Engineer: The binder covers a surface made mostly of beta strands and their neighbouring loops, on a glycosidase from Bacteroidota, possibly just one domain of it.

The target sequence is MKEDINFDPVEGVSVAIVPDEAAAVEIGKPGWLVYLLNHNKFALENVIVSSNGYGIDAEGHTVRTSTLRHHFPEIEAQSAVPLEPIDPALFHLNNQYWVSYYRGTQIFDKKFIFVPDSIVPDNFIAIGLLGREGVLHS

The starting design, a 65-residue minibinder, is DDEEEEKLYILLRLFLRHFFENNEDVYKFIDSIPKEEYEKVLEDIVELIKYENYIQFLYRRKIEN

Structure prediction before any mutation:
Amino acid sequence: MKEDINFDPVEGVSVAIVPDEAAAVEIGKPGWLVYLLNHNKFALENVIVSSNGYGIDAEGHTVRTSTLRHHFPEIEAQSAVPLEPIDPALFHLNNQYWVSYYRGTQIFDKKFIFVPDSIVPDNFIAIGLLGREGVLHS
Amino acid sequence: DDEEEEKLYILLRLFLRHFFENNEDVYKFIDSIPKEEYEKVLEDIVELIKYENYIQFLYRRKIEN
């Protein structure tokens, strides 16, 4: 059995879900786009992100979404990258963004979970790196 | 060299955790790979992810049964 990797706490990284007209799938309804934000003064290396949704429907059955993955060789200091559009039909689920990255000789890992019904205008805040408003998870 | 091989091994574990449900399967997969193939396998994983990224605007996350 190989030795386990020891992951350090993630700091200075957040995930944001913001309105985006280009991401809309239906006329008259807002589109939504997910971003990964690097607030650190250093770059992140070999970033991998997995996104999926899960929850329970009205009949008590487990619901899951497909999983998408993203890779970035590097994410610059003080920057943001788009990950994926998200259909508001999924907002009633837990929407998880699992972020892992390498920096120097260290590895980092964190799961960002937007809980059911948390992606709403009442939860919008200003997001400086984007110059936009949206729901932020740190 | 030994530092490069160690980095490739760590990256394999980091990336493969996103594809397998448990660490045991990750270890088994890596154990099946000759060490000289680590870099090629990493490149293959990245290409797989890039393909998924390419089609993601056509294939949003959807509810499965």

How do they fit together?

Analyst: The binder's first helix lies across the strands, its third sits by the target's Arg69, His70 and His71, and its tail runs alongside target residues 64 to 66. All structures and effects on binding here are computed, with none measured.

Engineer: What happens with I10P and H18L?

Analyst: That variant is expected to be a far weaker binder, and it has no reliable placement on the target. In the starting design, the binder's Ile10 rests on the target's Tyr102 and Ile107, and its His18 hydrogen-bonds to target Ser50 and Ser100. Proline may disrupt the first helix, and leucine's side chain cannot make those bonds.

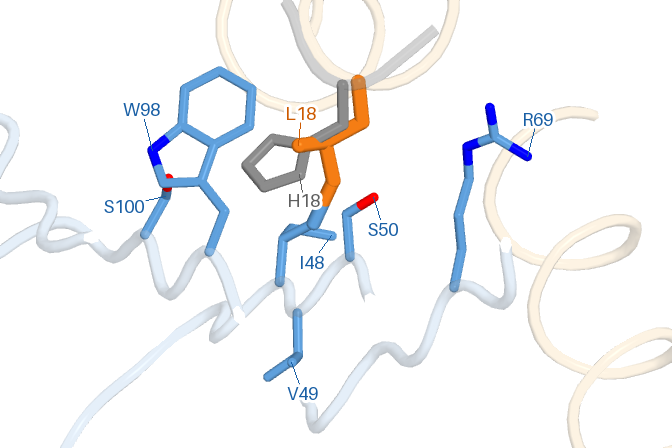
H18L is shown near the target's Ser50, Trp98 and Ser100, with the old side chain gray, the new one orange and target residues blue. These views use one predicted model apiece and draw its polar contacts as dashes; the text counts only contacts that most of the models share.

Engineer: What about R17Y with K62R?

Analyst: It comes out behind the starting design in the prediction. In the first helix, tyrosine keeps arginine's contact with the target's Trp98 but loses Phe7 and the salt bridge to Asp109. The tail's Arg62 preserves the backbone bonds to target Ser66, so position 17 seems the likelier cause.

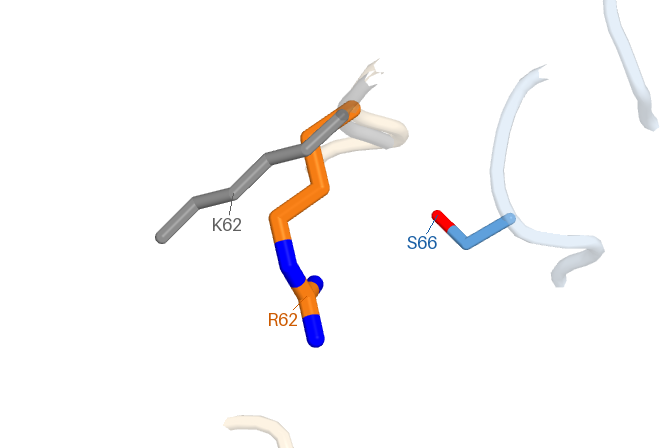
K62R is shown beside the target's Ser66.

Engineer: And R17E with H18F?

Analyst: Predicted affinity decreases sharply. The binder shifts, taking Glu17 to the target's Met1 and Lys2, and Phe18 to its Thr67 and Arg69. The salt bridge and serine hydrogen bonds disappear. Either the reversed charge or the larger, nonpolar ring could be responsible.

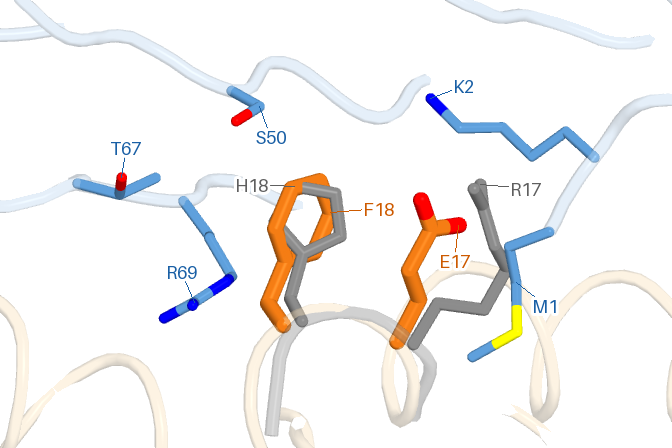
H18F and R17E are shown with the target's Met1, Lys2, Ser50, Thr67 and Arg69, the old binder overlaid on the new pose.

Engineer: How do F19H and E52Y fare?

Analyst: The pair is predicted to be very damaging. The binder's Phe19 lies against the target's Arg69, which also forms a salt bridge with binder Glu52 in the third helix. His19 only grazes that arginine and Tyr52 finds no lasting partner, so loosening both holds at once may explain the result.

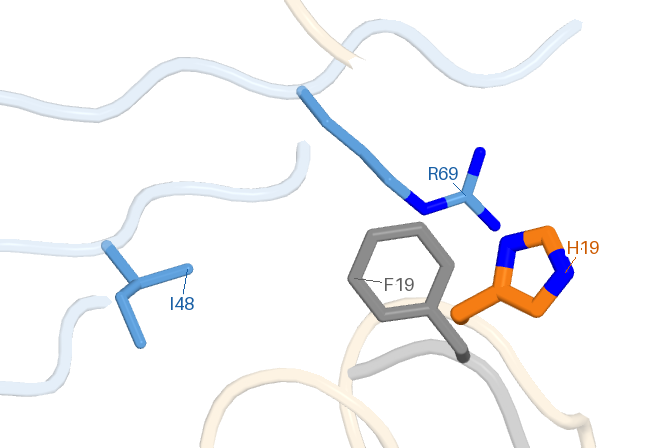
F19H is shown near the target's Ile48 and Arg69.

Engineer: What do I49V and Y59A do?

Analyst: They come out far behind in the prediction. In the third helix, the shorter valine keeps the target's Arg69 and His70 but no longer reaches Ile48 or His71. Tail position 59 makes only glancing contact either way, although the binder's Arg61 loses its hydrogen bond to target Ser51. Poorer packing may contribute, but neither replacement is isolated.

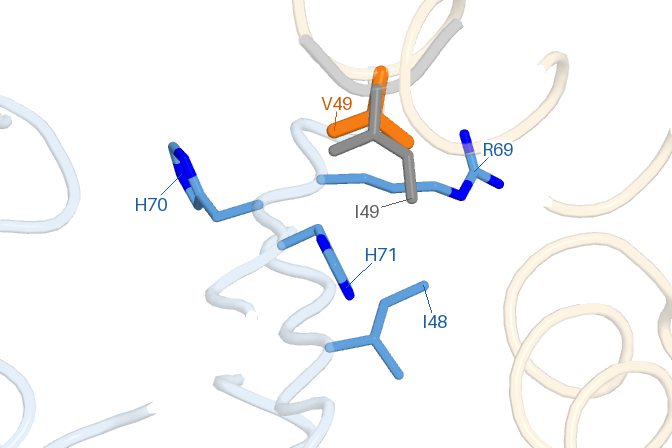
I49V is shown with the target's Ile48, Arg69, His70 and His71.

Engineer: How about Y59N and R60V?

Analyst: These are predicted to be tolerated, and the starting design remains the running best. In the tail, Val60 keeps arginine's contacts with the target's Val25 and Pro85 but gives up a hydrogen bond to the Ala23 backbone, which appears dispensable. Asn59, like the tyrosine, only brushes the target.

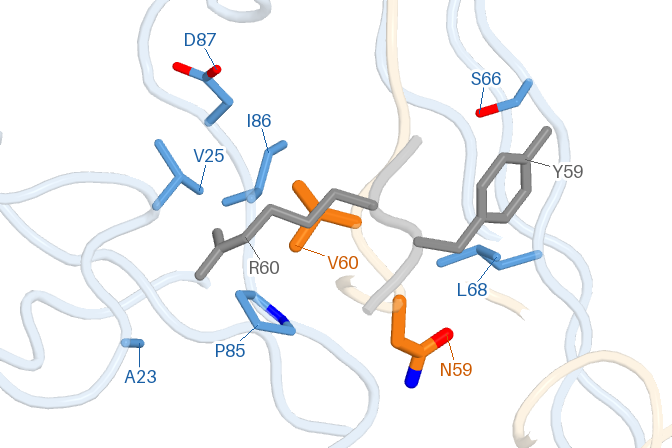
R60V and Y59N are shown near the target's Ala23, Val25, Leu68 and Pro85.

Engineer: What is the effect of K62L with E64V?

Analyst: Predicted affinity stays about level. These tail positions still bond backbone to backbone with the target's Ser66 and Arg64, respectively. Such bonds need no particular side chain, which probably explains why both charges can go.

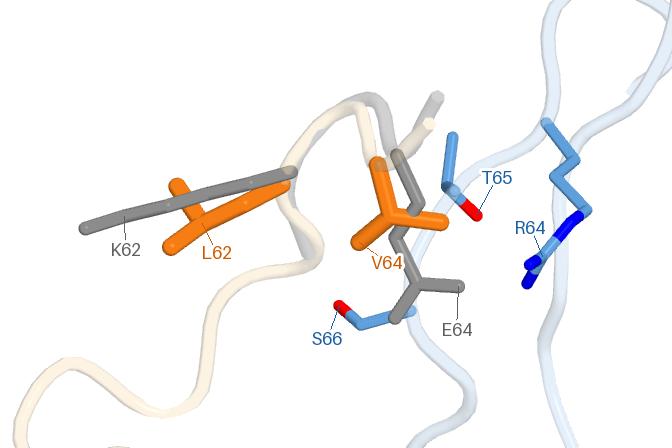
E64V and K62L are shown beside the target's Arg64, Thr65 and Ser66.

Engineer: What about V46I and Q56L?

Analyst: This variant is expected to be a stronger binder and becomes the running best, carrying both third-helix replacements forward. Ile46 rests on the target's His71, as valine does. Position 56 goes from skimming the target to having no stable contact, while the binder's Asn53 gains a hydrogen bond to the target's Arg69 backbone. Leucine may favor the helix, but the contacts do not clearly explain the gain.

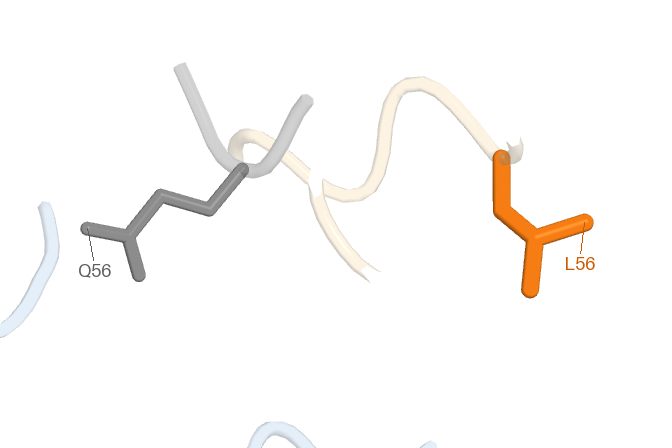
Q56L is shown with the old binder overlaid on the new pose and no target residue near enough to draw.

Engineer: And L11T with H18L?

Analyst: Predicted affinity decreases relative to the new running best. In the first helix, Thr11 exchanges leucine's packing on the target's Asn46 and Tyr102 for a hydrogen bond to Tyr102. Leu18 keeps target Ile48 and a backbone bond to Arg69, but loses Trp98 and both serines. Since H18L can keep a pose here, proline probably contributes to the earlier loss of placement.

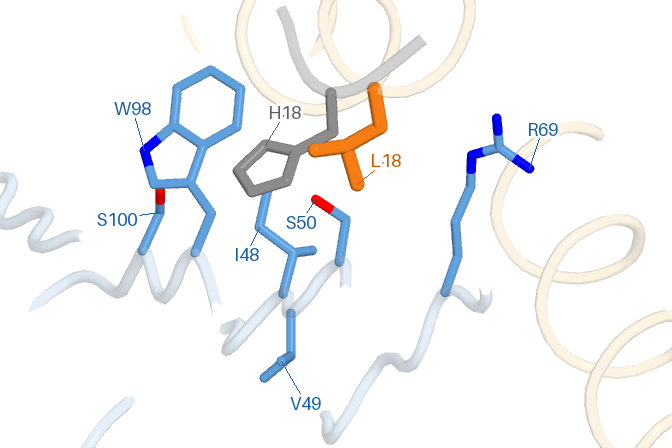
H18L is shown among the target's Ile48, Ser50, Arg69, Trp98 and Ser100.

Engineer: How do R13K and N53Q compare?

Analyst: They are predicted to be harmless, with no gain to keep. At position 13 in the first helix, arginine hydrogen-bonds to the target's Glu3 backbone and touches Ile5, whereas lysine leans on Ile107. Gln53 drops asparagine's bond to the target's Arg69 backbone, so neither bond looks essential.

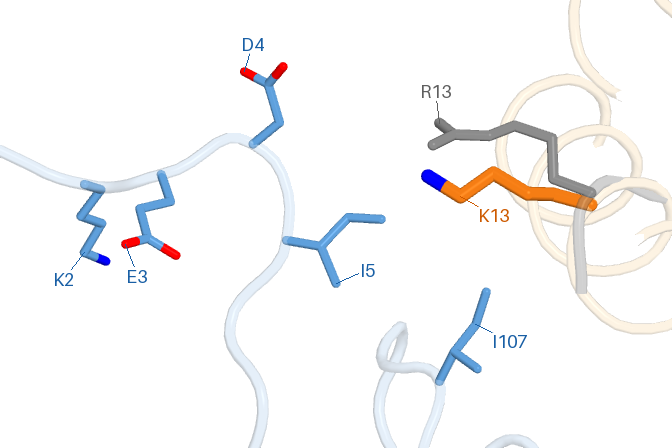
R13K is shown near the target's Glu3, Ile5 and Ile107.

Engineer: What happens with R13Y and L14M?

Analyst: The variant comes out ahead in the prediction, and both replacements enter the running best. Tyr13 gives up the bond to the target's Glu3 and lies against Ile5, Phe7 and Ile107. Met14 retains target Phe7, Ser100 and Ile107, trading Tyr102 for Asn46 and Tyr101. An aromatic ring and a flexible nonpolar chain plausibly cover this hydrophobic patch better, though the credit cannot be divided. The gain comes even as binder Arg17 loses its salt bridge to target Asp109.

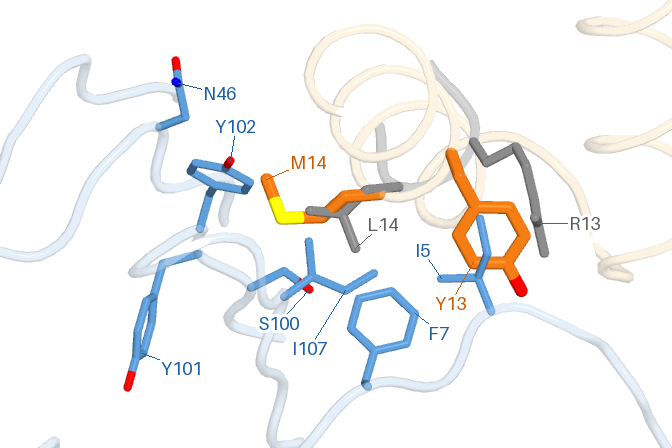
L14M and R13Y are shown with the target's Ile5, Phe7, Asn46, Tyr101 and Ile107.

Engineer: What about R60G with I63F?

Analyst: Predicted affinity hardly moves. Gly60 loses the target's Ala23 and Val25 and only grazes Pro85. Further along the tail, Phe63 keeps isoleucine's contacts with target Val63 and Leu90 and adds Ala89 and His92. There is room for a ring, with no evident net benefit.

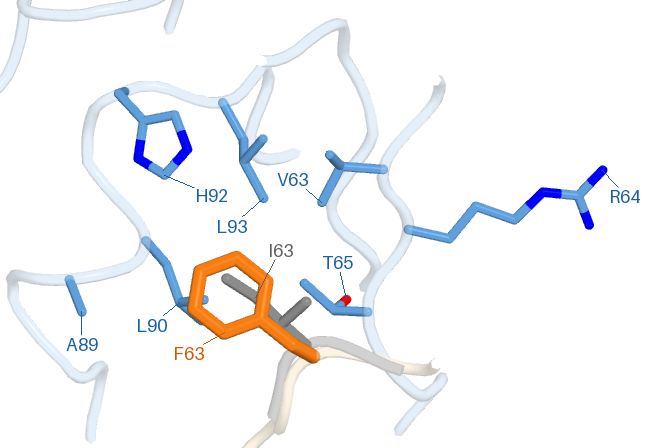
I63F is shown near the target's Val63, Ala89, Leu90 and His92.

Engineer: And D25E with E37D?

Analyst: Both together are predicted to be harmless. These positions, in the second and third helices, keep their negative charge and have no persistent target contact before or after.

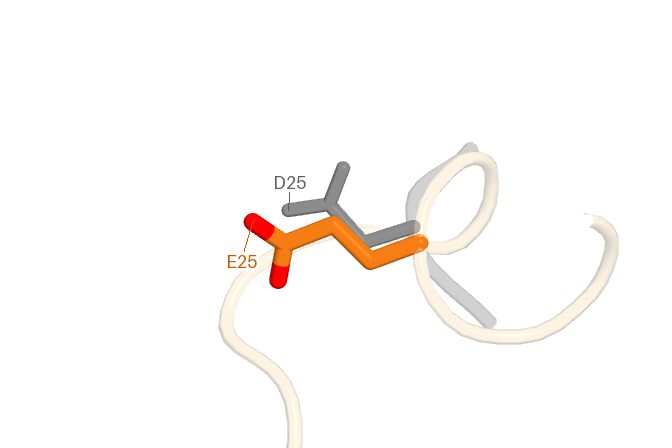
D25E is shown with no target residue near enough to draw.

Engineer: How do L58F and E64D fare?

Analyst: They come out level with the running best in the prediction. Tail position 58 stays clear of the target. Asp64 retains the backbone bond to target Arg64 and swaps glutamate's packing on Thr65 and Ser66 for a hydrogen bond to the Ser66 backbone. Again, the main chain seems to matter most.

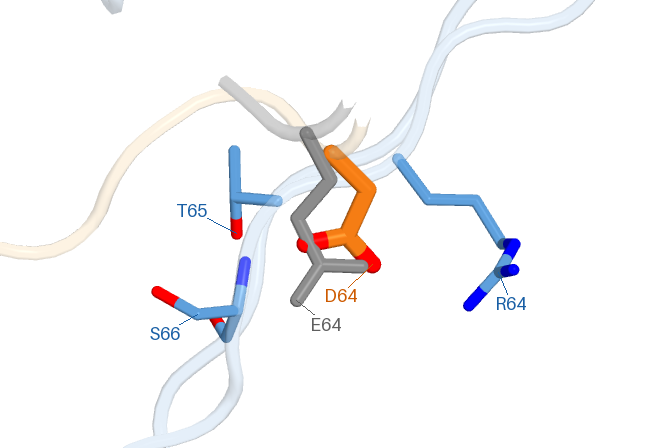
E64D is shown beside the target's Arg64, Thr65 and Ser66.

Engineer: What do I10K and R60Q do?

Analyst: The pair is predicted to be tolerated. Lys10 trades packing on the target's Tyr102 and Ile107 for hydrogen bonds to Gln106 and the Thr105 backbone, which may compensate. Gln60 keeps target Pro85 and touches Asp87 in place of Ala23 and Val25.

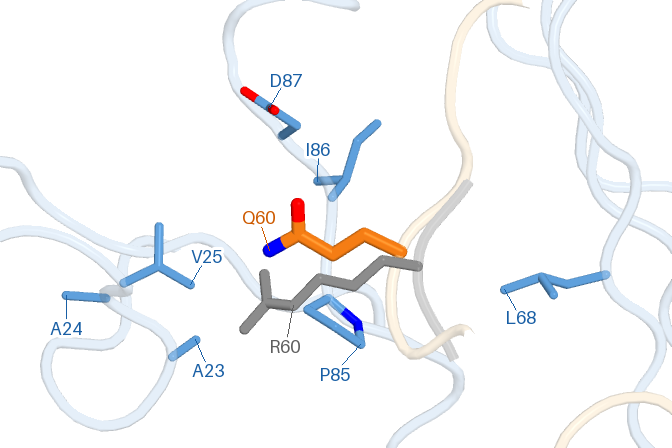
R60Q is shown near the target's Ala23, Val25, Pro85 and Asp87.

Engineer: How about F19I and R60Y?

Analyst: The variant is expected to bind about as well as the running best. Ile19 still lies against the target's Arg69, so an aromatic ring seems unnecessary. Tyr60 covers target Val25 and Pro85 without the Ala23 bond. Binder Ile49 also loses target Ile48 and His71, so those losses alone may not explain the I49V variant.

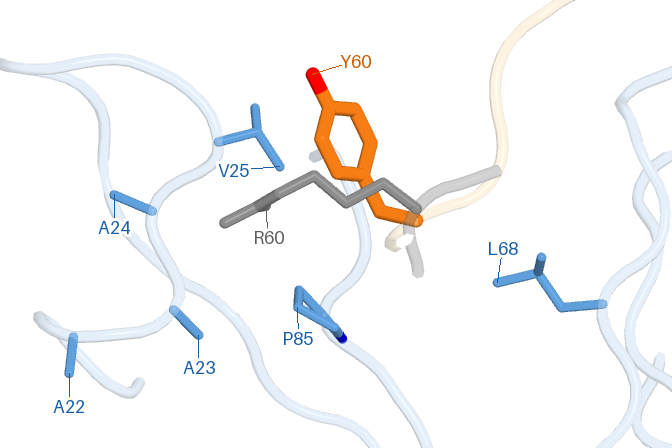
R60Y is shown near the target's Ala23, Val25 and Pro85.

Engineer: And Y27D with R60G?

Analyst: Predicted affinity is essentially unchanged. In the second helix, Tyr27 touches the target's Ile5 and hydrogen-bonds to its backbone, while aspartate merely brushes Lys2. Gly60 again sheds arginine's contacts. Both positions appear peripheral.

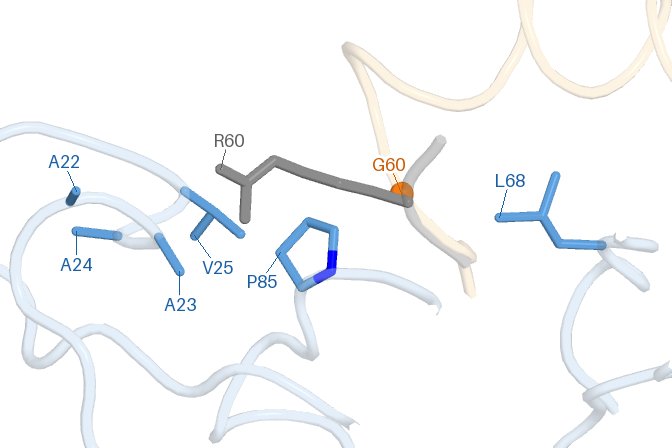
R60G is shown near the target's Ala23, Val25 and Pro85.

Engineer: What is the effect of R17W with H18V?

Analyst: It is predicted to be very harmful. Trp17 keeps the target's Phe7 and adds Trp98, but Val18 retains only Ile48, losing Trp98 and the hydrogen bonds to Ser50, Ser100 and Arg69. The small nonpolar side chain probably leaves that polar site unsatisfied, though tryptophan's bulk could contribute.

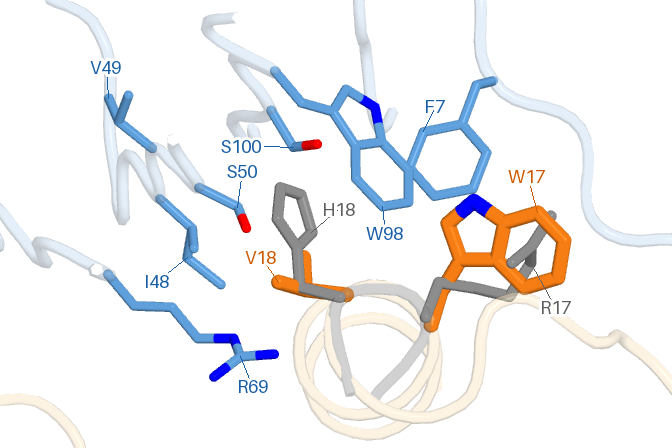
H18V and R17W are shown with the target's Phe7, Ile48, Ser50, Trp98 and Ser100.

Engineer: What about Y27F and N53H?

Analyst: They are predicted to be tolerated, leaving the running best in place. Phe27, lacking the hydroxyl, loses the bond to the target's Ile5 and rests on Glu3. His53 preserves the bond to the target's Arg69 backbone and also touches His70.

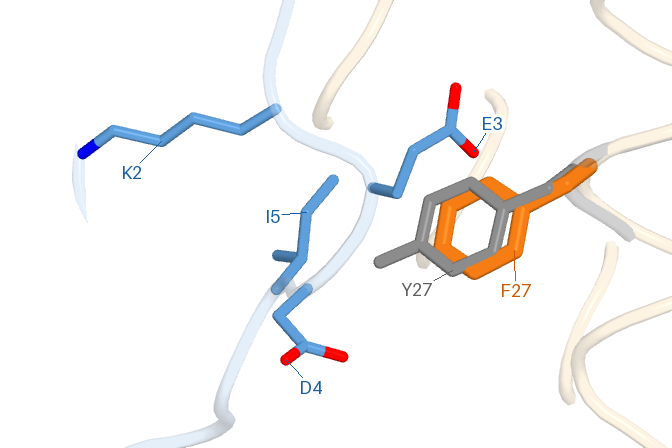
Y27F is shown near the target's Glu3 and Ile5.

Engineer: Which design is best overall?

Analyst: The one with R13Y, L14M, V46I and Q56L, which is expected to be a far stronger binder than the start.

Its sequence is DDEEEEKLYILLYMFLRHFFENNEDVYKFIDSIPKEEYEKVLEDIIELIKYENYILFLYRRKIEN

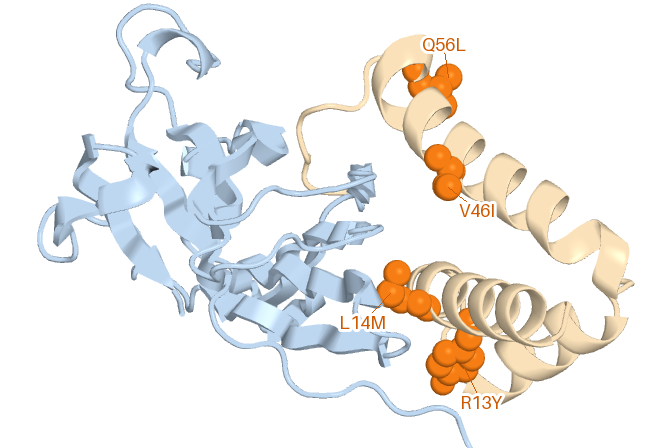
The final complex is shown with the target pale blue, the binder pale orange and side chains that differ from the start as orange spheres.

Engineer: What does this target want from a binder?

Analyst: The predictions favor histidine at binder position 18, bonding to the target's Ser50 and Ser100, and Tyr13 with Met14 over the patch around target Phe7 and Ile107. They favor Ile46 together with Leu56, and nonpolar side chains at 19 and 49 against target Arg69. Arg17 and Leu11 are prudent to keep, as every variant replacing them falls behind, though always with a second replacement. Binder Phe15 lies on target Ile48 and His71, and Arg61 forms a polar network including target Glu84, but neither is tested.

The tail appears to need its backbone pairing at 62 and 64 more than specific side chains, and positions 27, 53 and 60 accept variety. The predictions argue against proline in the first helix, nonpolar replacements for His18, and the pairs F19H with E52Y and I49V with Y59A.